Client: The surface my binder covers is a patch of short helices and loops on a 3-hydroxyacyl-CoA dehydrogenase NAD binding domain-containing protein.

The target: MSGAEAQPCVRAVAVIGAGTAGRGFALACAAAGFHVVLEDVMPANLRKAEAEFAGLGAPAGRLEMALTVEDAVREADLAVDFVPDELESKLEIFSLLDRMAPPKTILCTPSEALSITDLASCVYRPERCVAVRGSLAPGGAVKVLYPPAATAGTLRAVEGFLGALGVGAQTEPDPDAPALMKNLVRNQT

The starting minibinder: REFTPEELEAHKQIGLAVRKLYVDEETFAEIKAAVDGIDDMDDLKDYMVDSLKAISAEHKARGLYR

This is the structural model for those sequences.
Amino acid sequence: MSGAEAQPCVRAVAVIGAGTAGRGFALACAAAGFHVVLEDVMPANLRKAEAEFAGLGAPAGRLEMALTVEDAVREADLAVDFVPDELESKLEIFSLLDRMAPPKTILCTPSEALSITDLASCVYRPERCVAVRGSLAPGGAVKVLYPPAATAGTLRAVEGFLGALGVGAQTEPDPDAPALMKNLVRNQT
Amino acid sequence: REFTPEELEAHKQIGLAVRKLYVDEETFAEIKAAVDGIDDMDDLKDYMVDSLKAISAEHKARGLYR
């Protein structure tokens, strides 16, 4: 489609949080050919990631470490956070990413509990926000949930990224917005 | 980066639509009045974070959801 290629493909990936899930995801992205920066405030977690990466043979991509979110997202096309799946933690990291990352950066959050519509309503890039539910490991599958503001270009970039990672993707509108009201109604009935 | 007045208004509408669903008419009127007075995108973003946190805290205090 001529003229429709204005949206950049994902090449640079920031992974926020180097716990077990974040390290595993960062390694999978590096193995798949992405340029990954893995962030954690704890140097010990980054050292674990370095040791695990050294155990890979000849990965197609690369893995770099950062002690700050700002350094991790400097060139990012997409950022994935592995902070706790609760509203205040996700709001904190989305606010920080929204401030620190370049305007192009897609904000992607694994969340089984929260509405991406709620989170996106707090940032100035709601058109570049998605949530994922399911397994982000190669061979896995996720639902990609998007807020009303999401653009087709964002969704194509996310689908391409997941496809290159070997993760199946089904993209759909956020089913849980507004999550607070949905939970309130269920608790009363 | 700079946002046009049209972009700022669009972001206001996104934020207001979400908050309207969680609060009564009186509280929403207060939120809308505050948002209508914001003319800077960074100030709007800060307000949107604070207001959603406040709504969540109120619901938790009333025992209304997780």

How do they meet?

Consultant: The binder's first helix lies across target Asp118, Ser121, Pro126 and Pro178, while its third covers target Leu91, Cys122 and Tyr124. All structures and binding outcomes here are computed predictions, not laboratory measurements. Each mutant changes the binder and is compared with its parent, the best design so far.

Client: Would Arg19Ile with Tyr65Ile be worth keeping?

Consultant: Yes, predicted binding improves. Binder Arg19 gives up a hydrogen bond to target Ser121, Tyr65 leaves target Asn183, and neither isoleucine finds a lasting partner. However, the binder shifts: its Lys45 now bonds to the backbone of target Ser121, and its Asp46 forms a salt bridge with target Arg99. The gain may come from that repositioning, though neither change can be credited alone. This mutant becomes the parent.

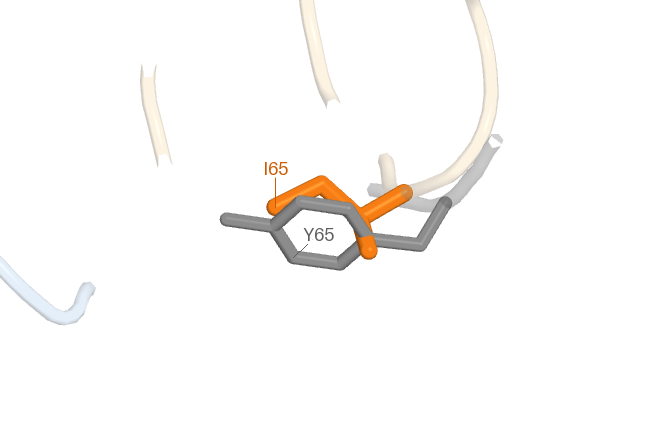
Tyr65Ile is shown with the old binder laid onto the new pose, the old side chain gray and the new orange; target residues, blue elsewhere, are too distant to draw. Throughout, dashed lines are the polar contacts of just the one model drawn; the text follows the consensus of the predictions, so the two can differ.

Client: Is binding lost with Leu21Lys?

Consultant: No, a gain is predicted. Leucine simply rests against target Pro178. Lysine keeps that contact and adds a salt bridge to target Asp118 and a hydrogen bond to the backbone of target Asp176. Its hydrocarbon stem and charged tip seem well suited to a proline beside an acidic patch. Lys21 is carried forward.

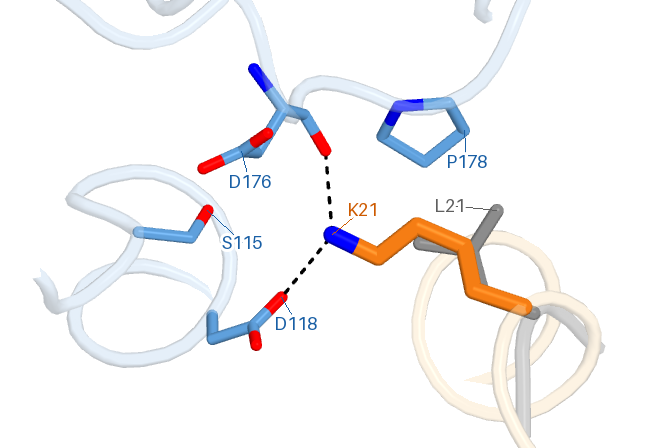
Leu21Lys is shown with target Ser115, Asp118, Asp176 and Pro178.

Client: Does Val18Asn with Lys21Arg strengthen the binder's hold?

Consultant: No, modelled binding gets far weaker. Valine sits against target Thr117, Asp118 and Ser121, and asparagine adds hydrogen bonds to the latter two. Arginine keeps the bridge to target Asp118 but loses Asp176 and Pro178, and the binder moves. The new bonds may not repay the cost of burying a polar group, although this pair alone cannot apportion the harm.

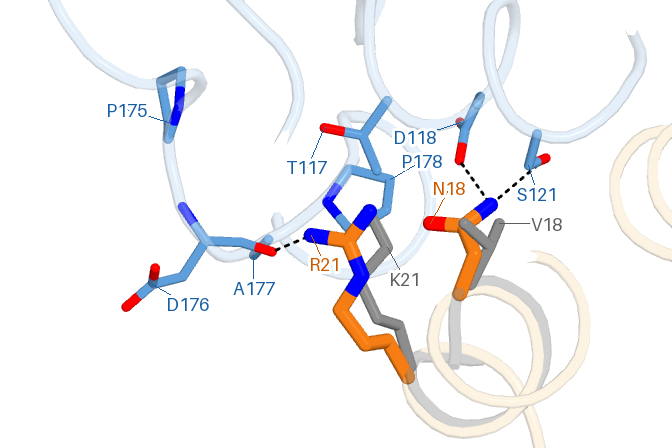
Val18Asn and Lys21Arg appear near target Thr117, Asp118, Ser121 and Pro178, with the old binder laid onto the new pose.

Client: How do Lys12Met and Val49Ile alter recognition of the target?

Consultant: Predicted recognition worsens. Binder position 12 has no stable contact either way, and position 49 touches target Cys122 as either valine or isoleucine. The extra bulk might fit less comfortably, but the contacts do not explain the decline.

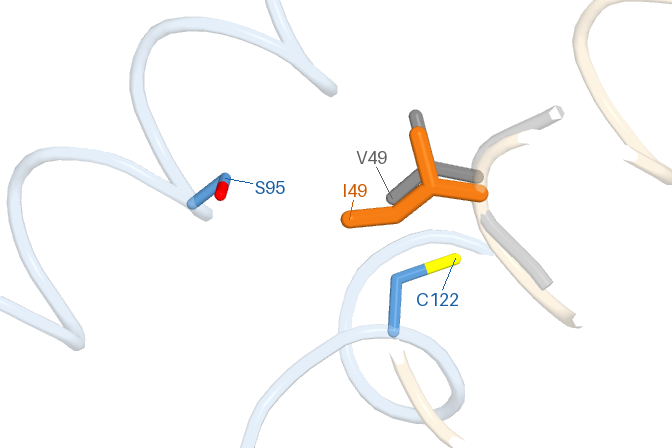
Val49Ile is shown beside target Ser95 and Cys122.

Client: Is the Phe3Tyr mutant a weaker or stronger partner?

Consultant: Weaker, the prediction suggests. Either ring, carried on a binder loop, lies against target Tyr124. The added hydroxyl gains no bond to the target, and why it hurts is unclear.

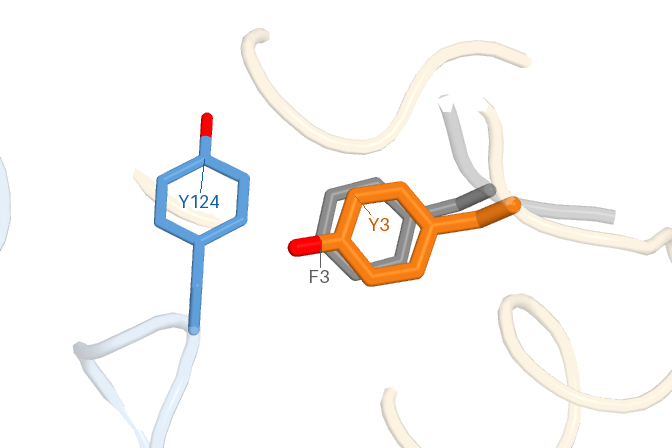
Phe3Tyr is shown beside target Tyr124.

Client: What's the verdict on Ala17Glu with Met41Leu?

Consultant: Unfavorable: weaker computed binding. Glutamate keeps alanine's contacts with target Pro178 and Met181 and also reaches Leu180. Leucine, like methionine, meets target Tyr124. An unpaired charge among nonpolar side chains could be costly, but the two effects are not separated.

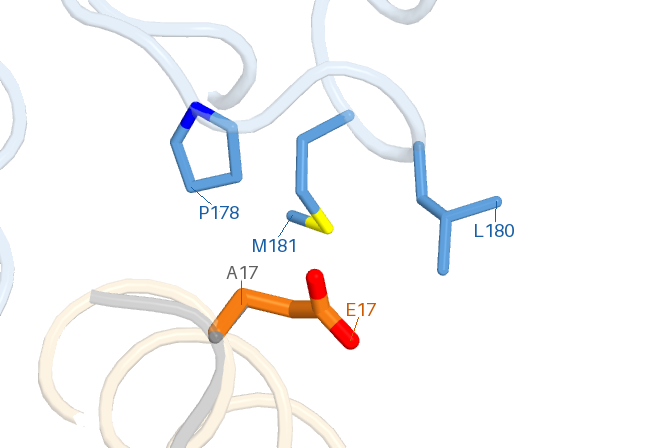
Ala17Glu is shown with target Pro178, Leu180 and Met181.

Client: If Leu52Val were adopted, would it be worth keeping?

Consultant: No, predicted binding declines sharply. From the third helix, leucine reaches target Leu91, Asp118 and Cys122. With valine, the binder cannot be placed reliably. A shorter side chain probably leaves this largely hydrophobic spot underfilled, and valine is also less suited to helices.

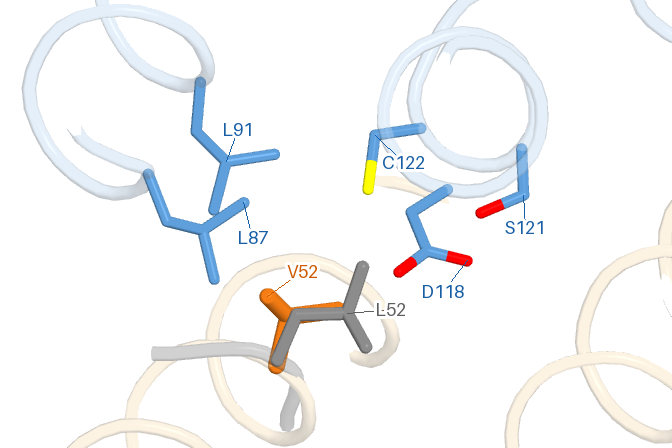
Leu52Val is laid onto the parent's pose, near target Leu87, Leu91, Asp118 and Cys122.

Client: Is binding lost with Ala10Met and Lys53Arg?

Consultant: Yes, it is expected to decline. Alanine grazes target Leu184 and Val185, whereas methionine makes no consistent contact. At binder position 53, contact with target Glu88 remains, but the salt bridge moves from target Glu92 to Glu88. Either change could be responsible.

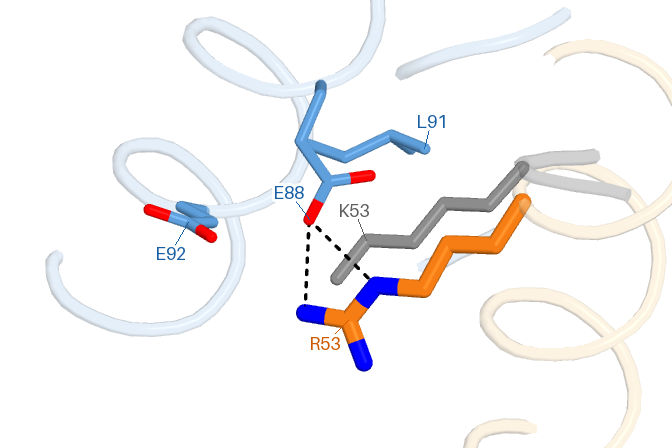
Lys53Arg is shown with target Glu88, Leu91 and Glu92.

Client: Does Gln13Thr tighten the hold on the target?

Consultant: No, predicted binding stays roughly where it was. Neither side chain at this first-helix position engages the target steadily, which fits the indifference. The parent keeps glutamine.

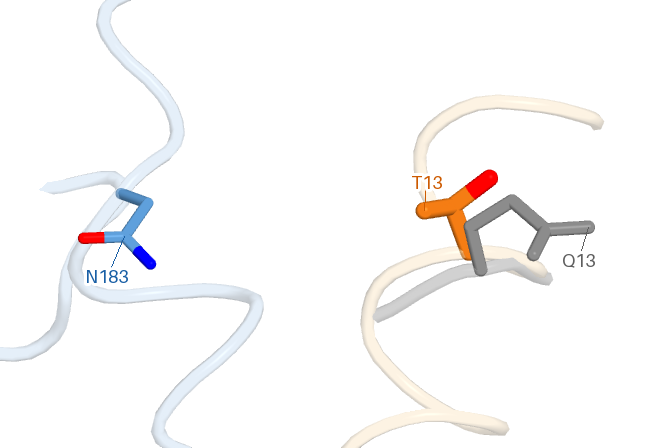
Gln13Thr is shown with target Asn183.

Client: What do Leu52Arg and Lys60Ile do to recognition?

Consultant: Modelled recognition worsens. Arginine still meets target Leu91 and Cys122 but trades Asp118 for Ser95, and isoleucine loses lysine's faint touch on target Glu86. The binder shifts, pulling its Phe3 and His11 off target Tyr124, and new contacts elsewhere apparently do not compensate. Together with the valine mutant, this suggests that position 52 prefers leucine's shape and nonpolar character, though Lys60Ile may contribute.

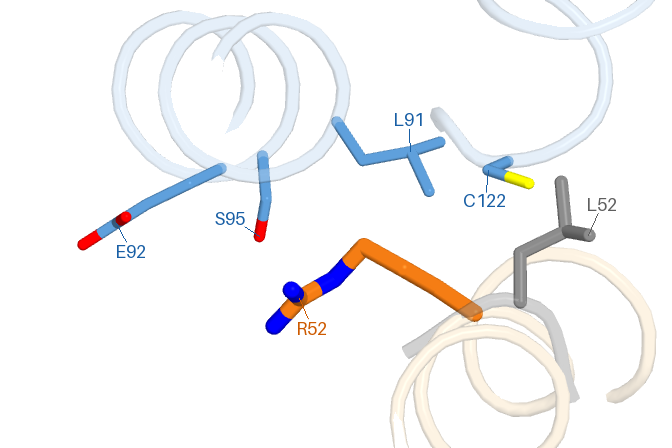
Leu52Arg appears near target Leu91, Glu92, Ser95 and Cys122, with the old binder laid onto the new pose.

Client: Do Gln13Pro and Lys45Glu make a weaker or stronger partner?

Consultant: Far weaker, by prediction, with no dependable bound arrangement. The parent's Lys45 lies along target Cys122, Val123 and Tyr124 and hydrogen-bonds to the backbone of Ser121 and Val123. Glutamate cannot donate those bonds, and proline may disrupt the binder's first helix. Either could be enough.

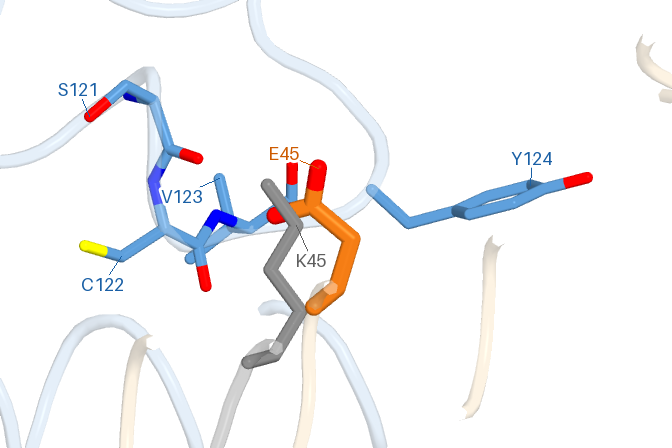
Lys45Glu is shown with target Ser121, Cys122, Val123 and Tyr124.

Client: What's the binding verdict on Ala10Asn with Lys45Arg?

Consultant: Unfavorable: predicted binding weakens. Binder position 10 still only brushes target Leu184 and Val185. Arginine exchanges lysine's backbone bonds for a salt bridge with target Asp98, close to the like charge of target Arg99. Binder Asp42 gains a hydrogen bond to target Tyr124, while binder Met48 leaves target Cys122. Positive charge alone may not be enough at position 45.

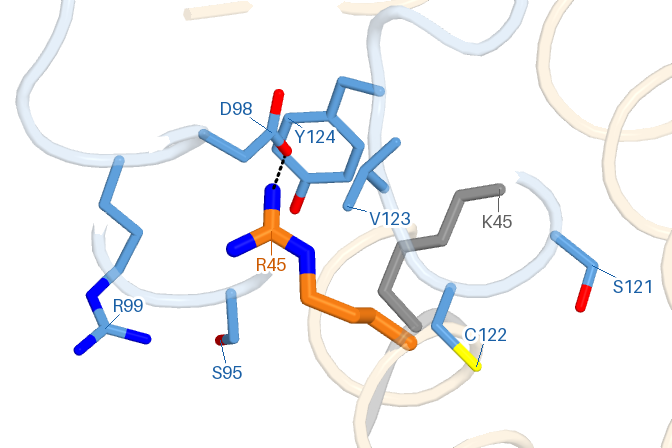
Lys45Arg is shown with target Asp98, Arg99, Cys122 and Tyr124.

Client: Would Lys21Arg on its own be worth adopting?

Consultant: No, computed binding declines. The bridge to target Asp118 survives, but the bond to target Asp176 and the contact with Pro178 disappear, so lysine's compact tip seems to fit better. The loss is smaller than when Val18Asn comes too, implying that asparagine does additional harm in that pair.

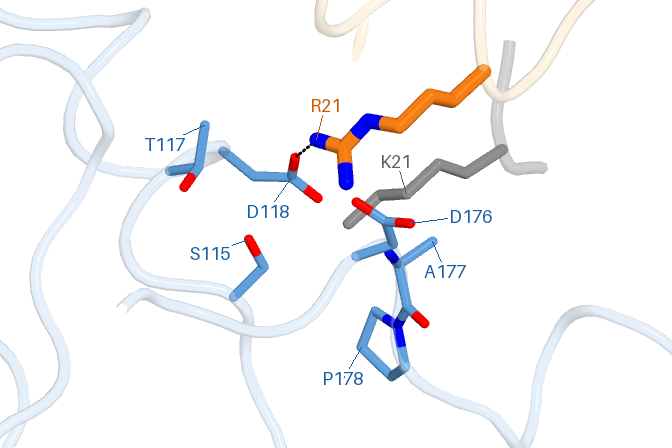
Lys21Arg is shown with target Thr117, Asp118, Asp176 and Pro178.

Client: Is binding lost with Lys21Ile and Arg66Leu?

Consultant: Yes, it falls in the prediction. Isoleucine touches target Pro178 but cannot make lysine's polar links to target Asp118 and Asp176. The binder shifts, and its Ile14 and Ala17 leave target Met181. Binder position 66 has no settled contact either way, so Lys21Ile is the likelier cause.

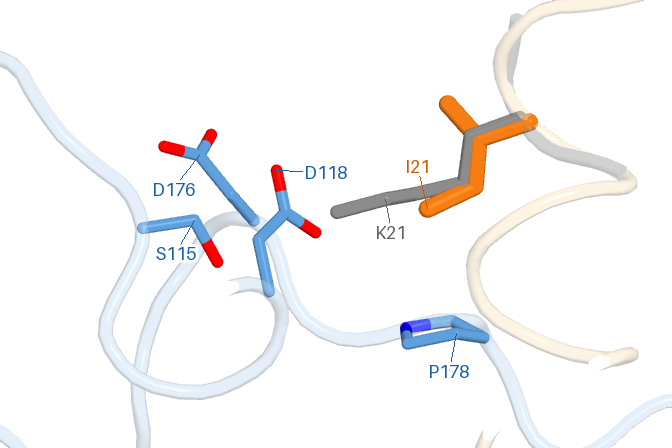
Lys21Ile is shown with target Ser115, Asp118, Asp176 and Pro178.

Client: Do His11Tyr and Lys45Trp strengthen the binder's grip?

Consultant: No, modelled binding gets much weaker. Histidine lies against target Tyr124 and Pro126, while tyrosine meets target Ala149 instead. Tryptophan reaches target Tyr124 and Pro126 but lacks lysine's backbone bonds. The binder moves, and its Phe3 loses target Tyr124. The larger rings may together force a poorer fit.

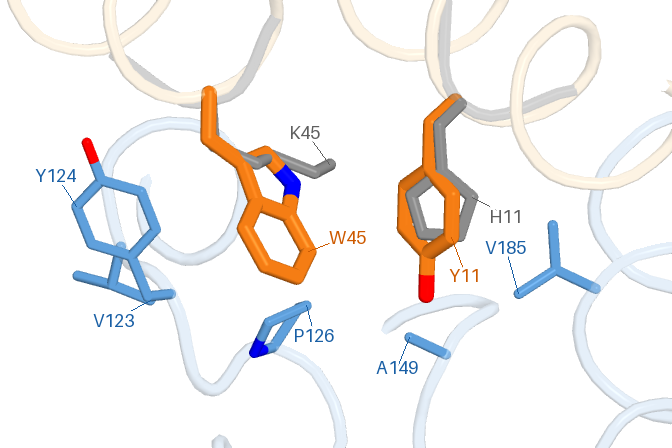
His11Tyr and Lys45Trp appear near target Val123, Tyr124, Pro126 and Ala149, with the old binder laid onto the new pose.

Client: How do Ile14Arg and Ile19Arg alter recognition?

Consultant: Predicted recognition improves, and both changes are kept. Binder position 14 switches from target Ser121 and Met181 to Pro126 and Ala149, with no salt bridge, so arginine's reach may matter more than its charge. Restoring binder Arg19 recovers the hydrogen bond to target Ser121, and binder Leu52 picks up target Leu87. Neither change is isolated, and position 19 has now changed in both directions within improving pairs, leaving its own contribution uncertain.

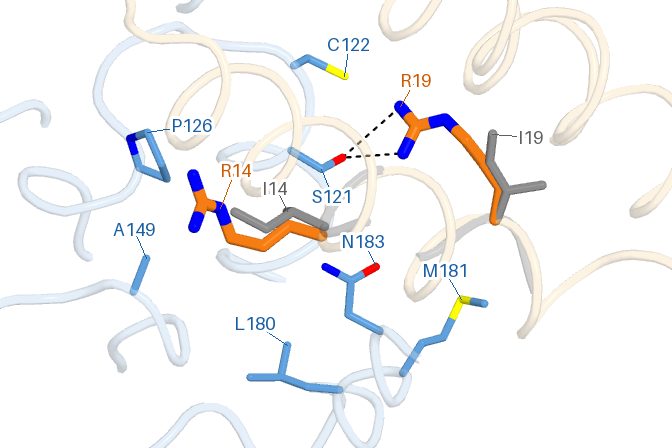
Ile14Arg and Ile19Arg are shown with target Ser121, Pro126, Ala149 and Met181.

Client: Which design is best overall?

Consultant: That mutant, which differs from the start by Ile14Arg, Leu21Lys and Tyr65Ile. It is predicted to bind far better than the starting design, and its interface is modelled with confidence.

Its sequence: REFTPEELEAHKQRGLAVRKKYVDEETFAEIKAAVDGIDDMDDLKDYMVDSLKAISAEHKARGLIR

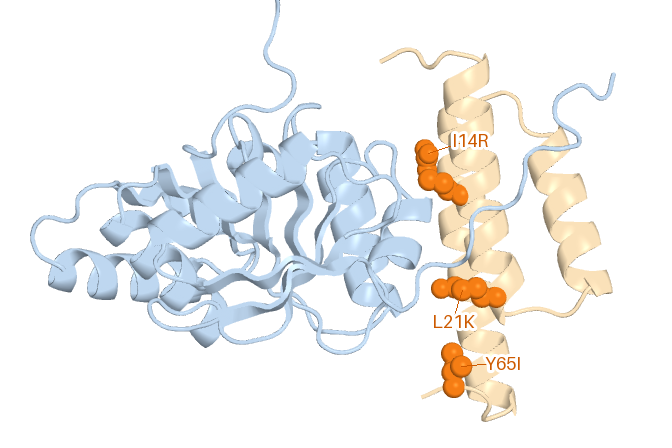
The whole final complex is shown with the target pale blue, the binder pale orange and side chains that differ from the start as orange spheres.

Client: So what does this target want from a binder?

Consultant: The predictions most clearly favor lysine at binder position 21, joining target Asp118, Asp176 and Pro178, and leucine at 52, against target Leu87, Leu91 and Cys122. They also favor phenylalanine over tyrosine at 3, beside target Tyr124.

Paired changes suggest, less firmly, keeping small nonpolar side chains at binder positions 17 and 18, histidine at 11, arginines at 14 and 19, and lysine at 45. In the final complex that lysine rests on target Tyr124 without its earlier backbone bonds, so those may not be essential. Binder Tyr22 bonds to target Asp118, and binder Met48 and Val49 cover target Cys122, completing the core.

The predictions argue against shortening or charging binder position 52, putting polar groups at 17 or 18, combining bulky rings at 11 and 45, or pairing a helix proline with an acid at 45. Even conservative changes need care, since valine for leucine at 52 and arginine for lysine at 21 each weaken predicted binding.